The patch of target this nanobody has to hold is an awkward mix. Acidic side chains (D42, E43, D48, D71) surround greasy or aromatic ones (L47, W77), with polar residues such as Q46 and N68 and a lone lysine, K73, in between. A binder needs positive charge for the acids, flat or oily surface for L47 and W77, and few acids of its own in the wrong place.

The target is a DUF7832 domain-containing protein from Methylococcaceae. Every structure and every verdict here is computed, and nothing has been measured at the bench. Residues are numbered straight along each chain as shown.

Target: MSYDQGYWHTDECSKQGLPEENAATHIAVYVLWCIKRNFLSDEMEQLDPEALRQVRGGQLSAAQYFENSMDWKFGEWCLNDAGNQFTLAYYDNYLADIYQYFPSIVYGKWSELDANSVTEFLDSKYLDFTQGKFRKKKPWWRFW

Starting nanobody: EVQLVESGGGLVQAGGSLRLSCVASGISVSLRRMAWYRQPPGNERDWVATIKGDKIAYADSVKGRFTVSRDNAKNTLYLQMNSLEPEDTATYYCWDVDDEIWGQGTLVTVSS

The predicted pose of the binder on its target:
Amino acid sequence: MSYDQGYWHTDECSKQGLPEENAATHIAVYVLWCIKRNFLSDEMEQLDPEALRQVRGGQLSAAQYFENSMDWKFGEWCLNDAGNQFTLAYYDNYLADIYQYFPSIVYGKWSELDANSVTEFLDSKYLDFTQGKFRKKKPWWRFW
Amino acid sequence: EVQLVESGGGLVQAGGSLRLSCVASGISVSLRRMAWYRQPPGNERDWVATIKGDKIAYADSVKGRFTVSRDNAKNTLYLQMNSLEPEDTATYYCWDVDDEIWGQGTLVTVSS
Repeated sequence: MSYDQGYWHTDECSKQGLPEENAATHIAVYVLWCIKRNFLSDEMEQLDPEALRQVRGGQLSAAQYFENSMDWKFGEWCLNDAGNQFTLAYYDNYLADIYQYFPSIVYGKWSELDANSVTEFLDSKYLDFTQGKFRKKKPWWRFW
Repeated sequence: EVQLVESGGGLVQAGGSLRLSCVASGISVSLRRMAWYRQPPGNERDWVATIKGDKIAYADSVKGRFTVSRDNAKNTLYLQMNSLEPEDTATYYCWDVDDEIWGQGTLVTVSS
């Protein structure tokens, strides 16, 4: 099951007169946070390890990684169990939170955003989750 | 319309081998991120292996025993399974990651 895809946002991004590549900026910031937290699945870690090394070293943007290595599709197969437990509980709220607190990343240009402020915000939300402040959602595999 | 059809499952003794096939239509297996998953009886689906272009990844539980390959002329993905163990008993599924499309599955039973 996909949590989000860049393809789901291209029509609205284009209606606002913005470059199509900006459609996925908020997803790429979340993916960057997942990379920093070591929440990627074994599949993602093994499939394109050079690209991940370059993201961690600062040579490749998370936006380029999300587009090229995740094919602009962010889903349960991208994350390990810890990552999915949090993301299932929180991701619906993430879209509301970025609109409220970080509107500049909604269809924002990757090179101009302050990704660290968003990843620090996500760290605080993850802390809330580990303290039992979120309800665990049902895994998507139960719907097939 | 995209369709994936798995075959090659069956009953095999521990230590044996099987080759599973996934015949695709509506897509080209050479251009897609394709994966094998398995569902042991009464359990969740587990990731087995993924292939995208020249890149291949395997779950730790199958590394060295299983090999993914494809035949572009037949538009078919393969899973060669060697040194099978009873823990490998499952329904095996082919998955087109890009379209999120599953095959119907093929049952593999490994007896001790």

In the starting model, the binder's R33 (CDR1) and K52 (CDR2) form salt bridges with target D71. T50, K55 and A57 (CDR2) line up along the stretch from E43 to D48, while W95, V97 and E100 (CDR3) cover W77, with E100 also reaching S2 and Q5.

## K52->F

Q: Sorry for my English, but I want to ask: after the K52->F mutation in CDR2, is the binding to the target going down?

A: Yes, predicted binding goes down, so K52 stays. That lysine makes a salt bridge with target D71, hydrogen-bonds to the backbone of N68 and rests against L47. F52 keeps only a packing contact with D71. The likely cause is the lost charge pairing, since phenylalanine cannot neutralise an acid.

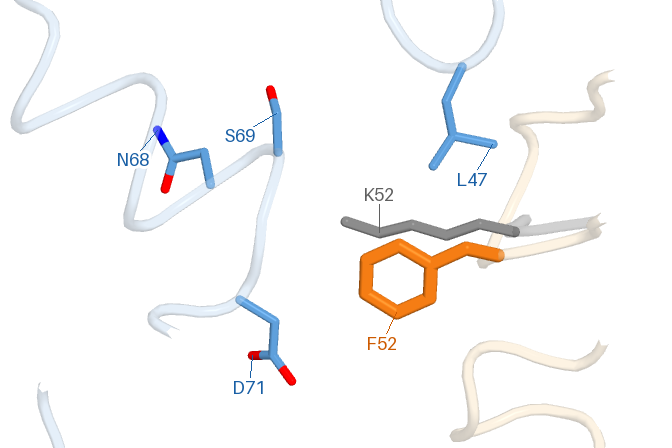
K52->F in close-up, with the old side chain in gray, the new one in orange and target residues L47, N68, S69 and D71 in blue. Only one of the repeated predictions is pictured each time, with dashes for its possible hydrogen bonds; the text counts only contacts that most of the models share.

## K55->R

Q: I wonder if you could help me understand the effect of K55->R, also in CDR2, on how well the binder recognises the target.

A: Predicted recognition looks essentially the same, and the best design so far keeps its lysine. K55 lies against target L47 and D48. R55 holds both contacts and adds a salt bridge with D48 and a hydrogen bond to the backbone of L47. Both side chains are long and positive, which probably explains why the swap is tolerated, although the extra contacts bring no visible gain.

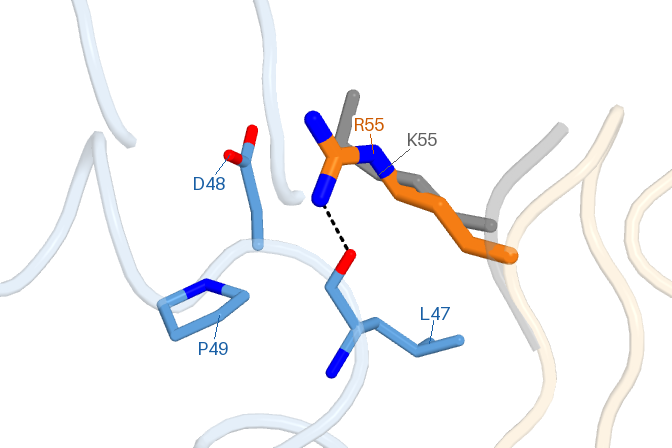
K55->R beside target residues L47, D48 and P49.

## E100->K

Q: Before I put E100->K on the order sheet, tell me: does it hurt binding to the target?

A: Yes, binding is predicted to suffer, and the mutation is dropped. E100, in CDR3, hydrogen-bonds to S2 (side chain and backbone) and to Q5, and it packs against W77. K100 retains only a faint touch on S2. Elsewhere, W47 loses its contact with D42 and K63 its hydrogen bond to Q46. Reversing the charge seems to cost this corner its polar network.

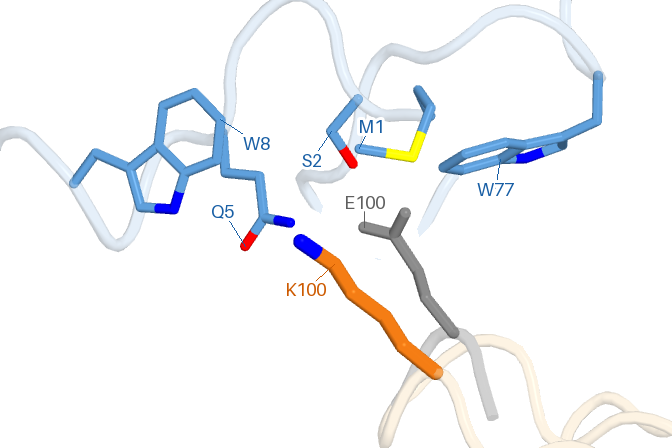
E100->K near target residues M1, S2, Q5, W8 and W77.

## A57->S

Q: My next question is about a tiny change, A57->S in CDR2. Is the binding to the target going down?

A: Yes, and by a wide margin in the prediction, so alanine stays. A57 sits against target Q46 and L47. For the serine variant the model offers no placement worth trusting, so there are no new contacts to reason from. One possibility is that the added hydroxyl is unwelcome beside greasy L47, but that is a guess.

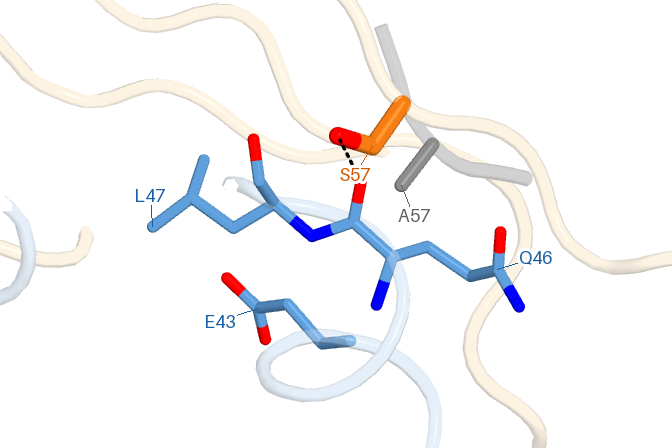
A57->S with target residues E43, Q46 and L47.

## K55->P

Q: Could you help me understand what K55->P does to the way the binder recognises the target?

A: Recognition suffers badly, according to the model, and K55 is kept. The lysine's contacts are with L47 and D48. With P55 the predicted complex is too uncertain to read contacts from. Proline is short, rigid and uncharged, so it can't offer D48 the positive partner that lysine or arginine can, which may be part of the problem.

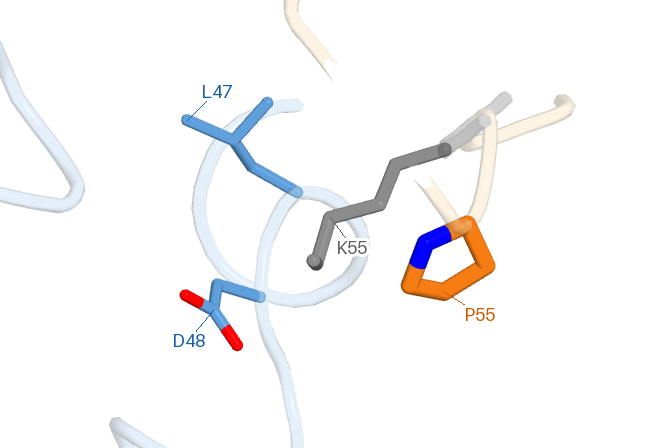
K55->P with target residues L47 and D48.

## K55->R/E100->V

Q: Before I order the double variant K55->R/E100->V, tell me: does it hurt binding to the target?

A: Yes, the predicted loss is large, and neither mutation is carried forward. Again the model can't settle on a reliable arrangement, so contacts can't explain the result. K55->R alone was level on this same background, which points suspicion at E100->V. Valine can't make the hydrogen bonds that E100 makes to S2 and Q5. Still, E100->V was never tried by itself, so the blame remains provisional.

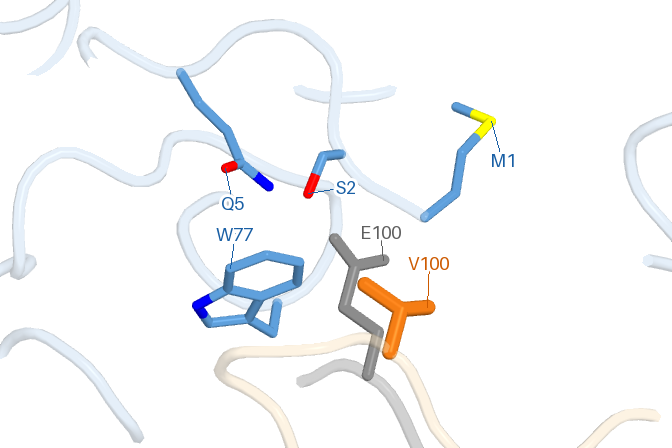
The E100->V half of the double variant, with target residues M1, S2, Q5 and W77.

## V97->Y

Q: Sorry, one more from me: after V97->Y in CDR3, is the binding to the target going down?

A: No, it goes up instead, by prediction, and Y97 joins the best design so far. V97 only packs against W77. Y97 keeps that contact and adds a hydrogen bond to E43. R33 also gains a salt bridge with E43, and the binder's D98 no longer sits uncomfortably near D71, while K63 loses its hydrogen bond to Q46. Tyrosine likely suits this spot because it is both aromatic and polar.

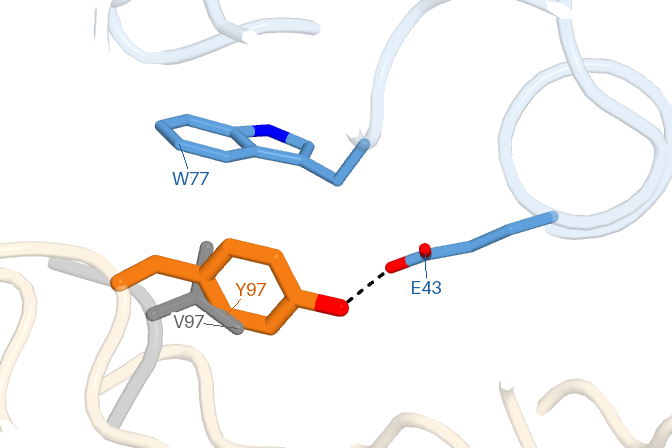
V97->Y with target residues E43 and W77.

## T50->N/Y58->H

Q: I'd like to understand T50->N/Y58->H, two CDR2 mutations made together on the Y97 design. What do they do to recognition of the target?

A: Recognition is predicted to suffer, and both are left out. N50 still hydrogen-bonds to E43 and touches L47, as T50 did. H58 loses the backbone hydrogen bond that Y58 made to Q46. Further away, R33 loses its salt bridge with E43 and K52 its hydrogen bond to the backbone of N68. These losses plausibly outweigh a few new contacts from Y37, W47 and K63, but the pair can't be separated.

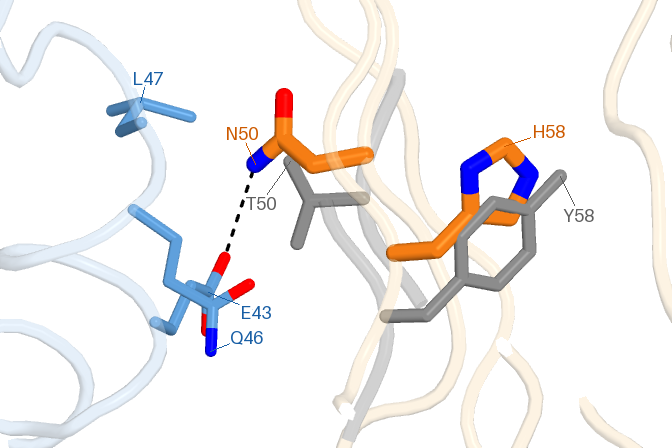
T50->N/Y58->H with target residues E43, Q46 and L47.

## T50->K

Q: Does T50->K hurt binding to the target? I'd like to know before it goes on the order sheet.

A: Yes, severely, if the prediction is right, and T50 stays. The threonine hydrogen-bonds to E43 and packs against E43 and L47. A lysine facing a glutamate sounds attractive, yet the model finds no dependable pose for it. Lysine is much longer than threonine, so crowding is a reasonable suspicion, though no contacts are available to confirm it.

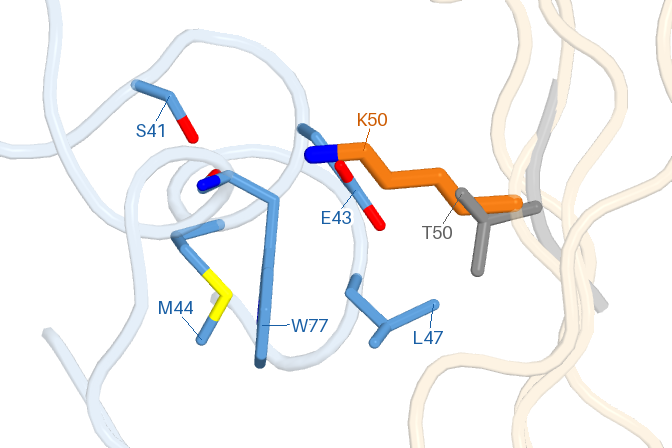
T50->K laid onto the earlier design's pose, with target residues S41, E43, M44, L47 and W77.

## K52->F, now beside Y97

Q: The best design so far has changed since K52->F was first tried. With Y97 in place, is the binding to the target going down?

A: Yes, it is again predicted to go down, and K52 is retained. This time F52 reaches both L47 and D71, K55 touches D48 and K63 bonds to Q46. Against that, the salt bridge with D71 and the hydrogen bond to the backbone of N68 disappear, and D98 is back near D71, acid beside acid. Losing positive charge next to D71 remains the simplest explanation.

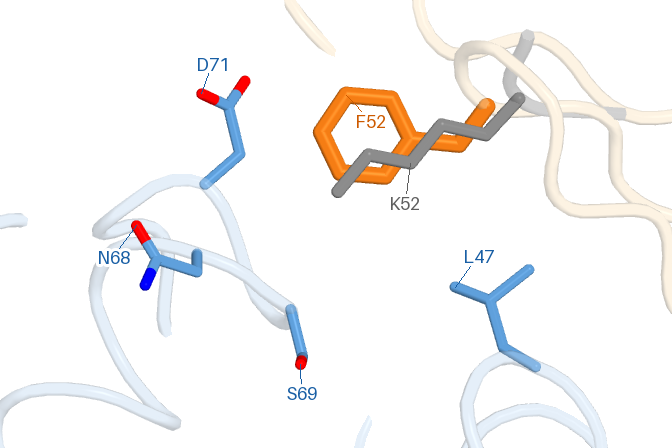
K52->F on the Y97 design, with target residues L47, N68, S69 and D71.

## R32->D

Q: Can you help me with R32->D in CDR1? How does it affect recognition of the target?

A: Recognition improves in the prediction, and D32 is carried forward alongside Y97. The contacts don't clearly say why. Neither R32 nor D32 steadily touches the target. Y37 gains a hydrogen bond to E43 and W47 a contact with Q46, but T50 and K55 lose their packing on L47, Y58 loses its backbone hydrogen bond to Q46, and the binder's E44 ends up near another acid, D81.

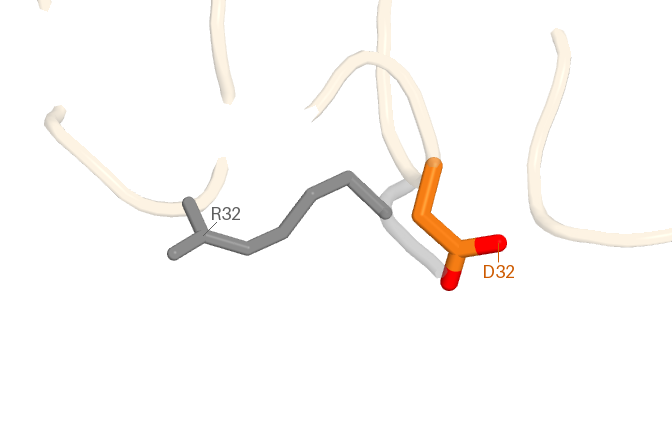
R32->D, where no target residue is close enough to be drawn.

## A59->Y

Q: Before I put A59->Y on the order sheet, tell me: does this CDR2 mutation hurt binding to the target?

A: Yes, binding is expected to suffer, and A59 stays. This one is hard to explain from contacts. A59 grazes Q46, and Y59 grazes D42 instead. T50 regains packing on L47 and the E44 and D81 clash of charges goes away, which should help if anything. All that can be said is that a large aromatic here finds no firm partner on the target.

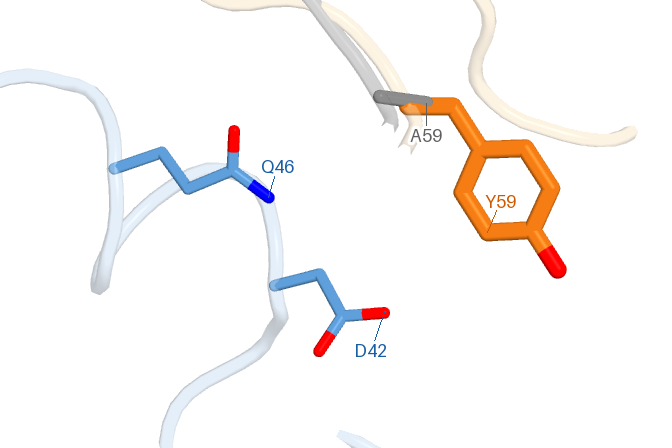
A59->Y with target residues D42 and Q46.

## Y97->Q

Q: What if the tyrosine at 97 is replaced, Y97->Q? Is the binding to the target going down?

A: Yes, predicted binding goes down, so Y97 remains. The tyrosine hydrogen-bonds to E43 and packs against E43 and W77. Q97 still packs against W77 and hydrogen-bonds to it, but loses E43 entirely, even as R33 and T50 gain contact with L47. Glutamine is polar without being aromatic, and that probably makes it a poorer partner for this tryptophan and glutamate pair.

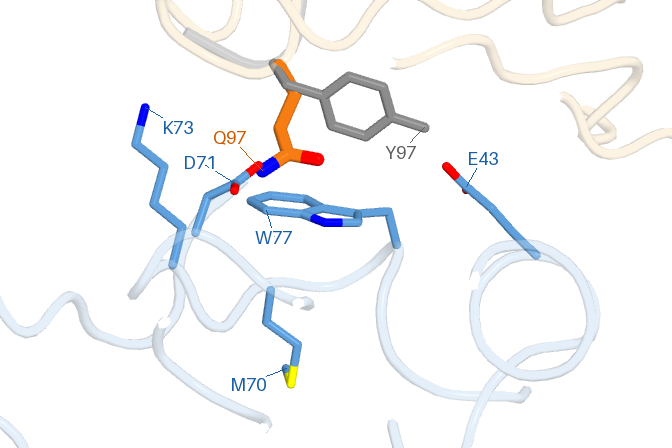
Y97->Q with target residues E43, M70, D71, K73 and W77.

## V29->F/K52->F

Q: I wonder if you could explain V29->F/K52->F, one mutation in CDR1 and one in CDR2. How well does the binder recognise the target with both?

A: Recognition is predicted to improve, and both mutations enter the best design so far. F29 has no steady target contact, as V29 had none. F52 gives up the salt bridge with D71 but packs against L47, M70 and D71. The wider greasy contact may be what pays for the lost charge. K52->F alone ranked worse on two earlier backgrounds, so F29 or the newer D32 may matter too; no variant separates them. There are costs as well: E100 loses W77, and D98 again sits near D71.

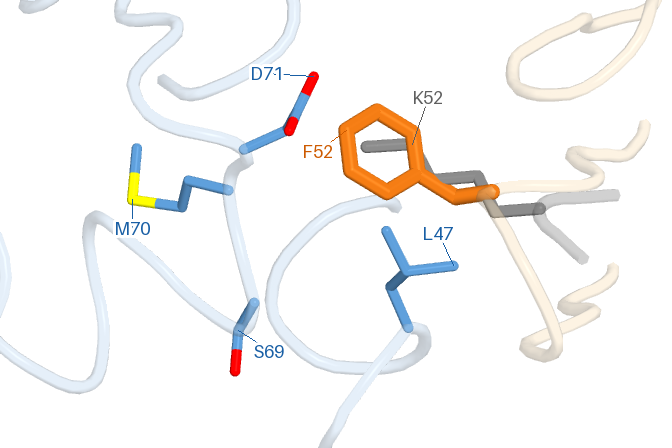
The K52->F half of the double variant, with target residues L47, S69, M70 and D71.

## A57->L

Q: Does A57->L hurt binding to the target? It looks like an easy way to add greasy surface.

A: Yes, a large loss is predicted, and A57 stays. L57 touches the same residues as the alanine, Q46 and L47, so the bigger side chain wins no new partner. Meanwhile W47 lets go of D42 and K63 loses its hydrogen bond to Q46. Leucine's extra bulk probably disturbs the neighbours.

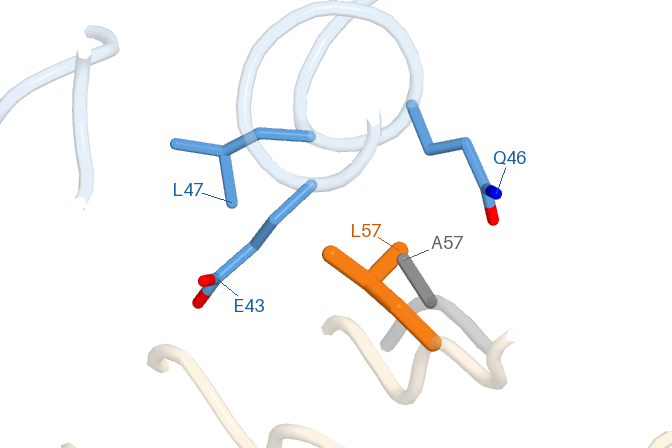
A57->L with target residues E43, Q46 and L47.

## T50->K/W95->R

Q: And T50->K/W95->R, CDR2 and CDR3 together: is the binding to the target going down?

A: Yes, far down in the prediction, and neither mutation is kept. On paper the charges look good: K50 forms a salt bridge with E43, and R95 forms one with E76. But W95 had been packing against W77, and that contact is gone, as is E100's packing on S2. New charge pairs apparently don't make up for the lost aromatic surface, though the two mutations can't be judged apart here.

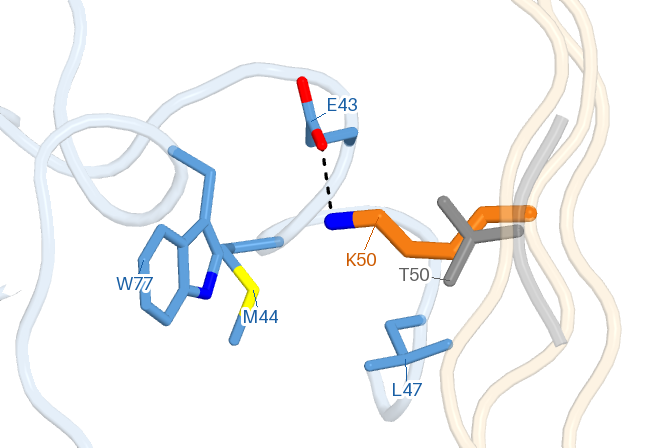
The T50->K half of the double variant, with target residues E43, M44, L47 and W77.

## The best design overall

The best design overall is the V29->F/K52->F variant, which also carries V97->Y and R32->D. It is predicted to bind far better than the starting nanobody, with a confidently modelled interface.

Final nanobody: EVQLVESGGGLVQAGGSLRLSCVASGISFSLDRMAWYRQPPGNERDWVATIFGDKIAYADSVKGRFTVSRDNAKNTLYLQMNSLEPEDTATYYCWDYDDEIWGQGTLVTVSS

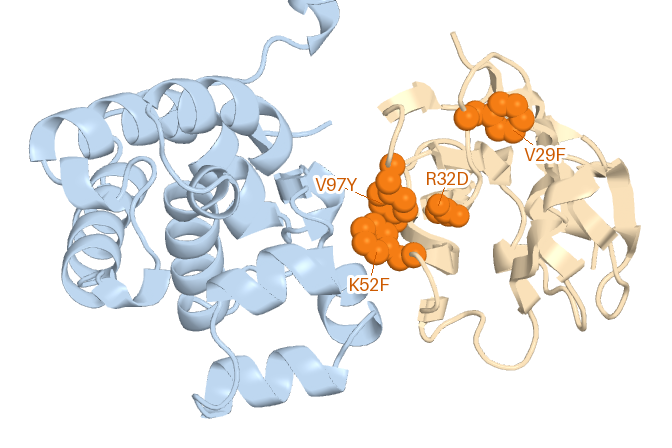
The whole final complex, with the target in pale blue, the binder in pale orange and the side chains that differ from the start as orange spheres.

## What this target wants from a binder

The predictions favor an aromatic CDR3 over W77. Tyrosine at 97 beats both valine and glutamine, and it also reaches E43. W95 looks worth keeping, although it was only replaced together with T50. At the far end of the loop, E100 holds S2 and Q5. Lysine there is worse, and valine is suspect.

In CDR2, position 55 favors a long, positive side chain near D48, with lysine and arginine about equal and proline very poor. Position 57 favors alanine, as both serine and leucine cost a great deal. Position 50 favors threonine, which bonds to E43. Lysine fails badly alone and in company, so an acid on the target is not by itself an invitation for a longer positive residue.

Position 52 depends on its surroundings. Lysine pairs with D71 and is preferred in the earlier designs, while phenylalanine pays off only in the later one, alongside F29. R33 keeps its salt bridge with D71 in the final model, so that acid still has a positive partner. The benefit of D32 is predicted but unexplained, and is best treated as a hint rather than a rule.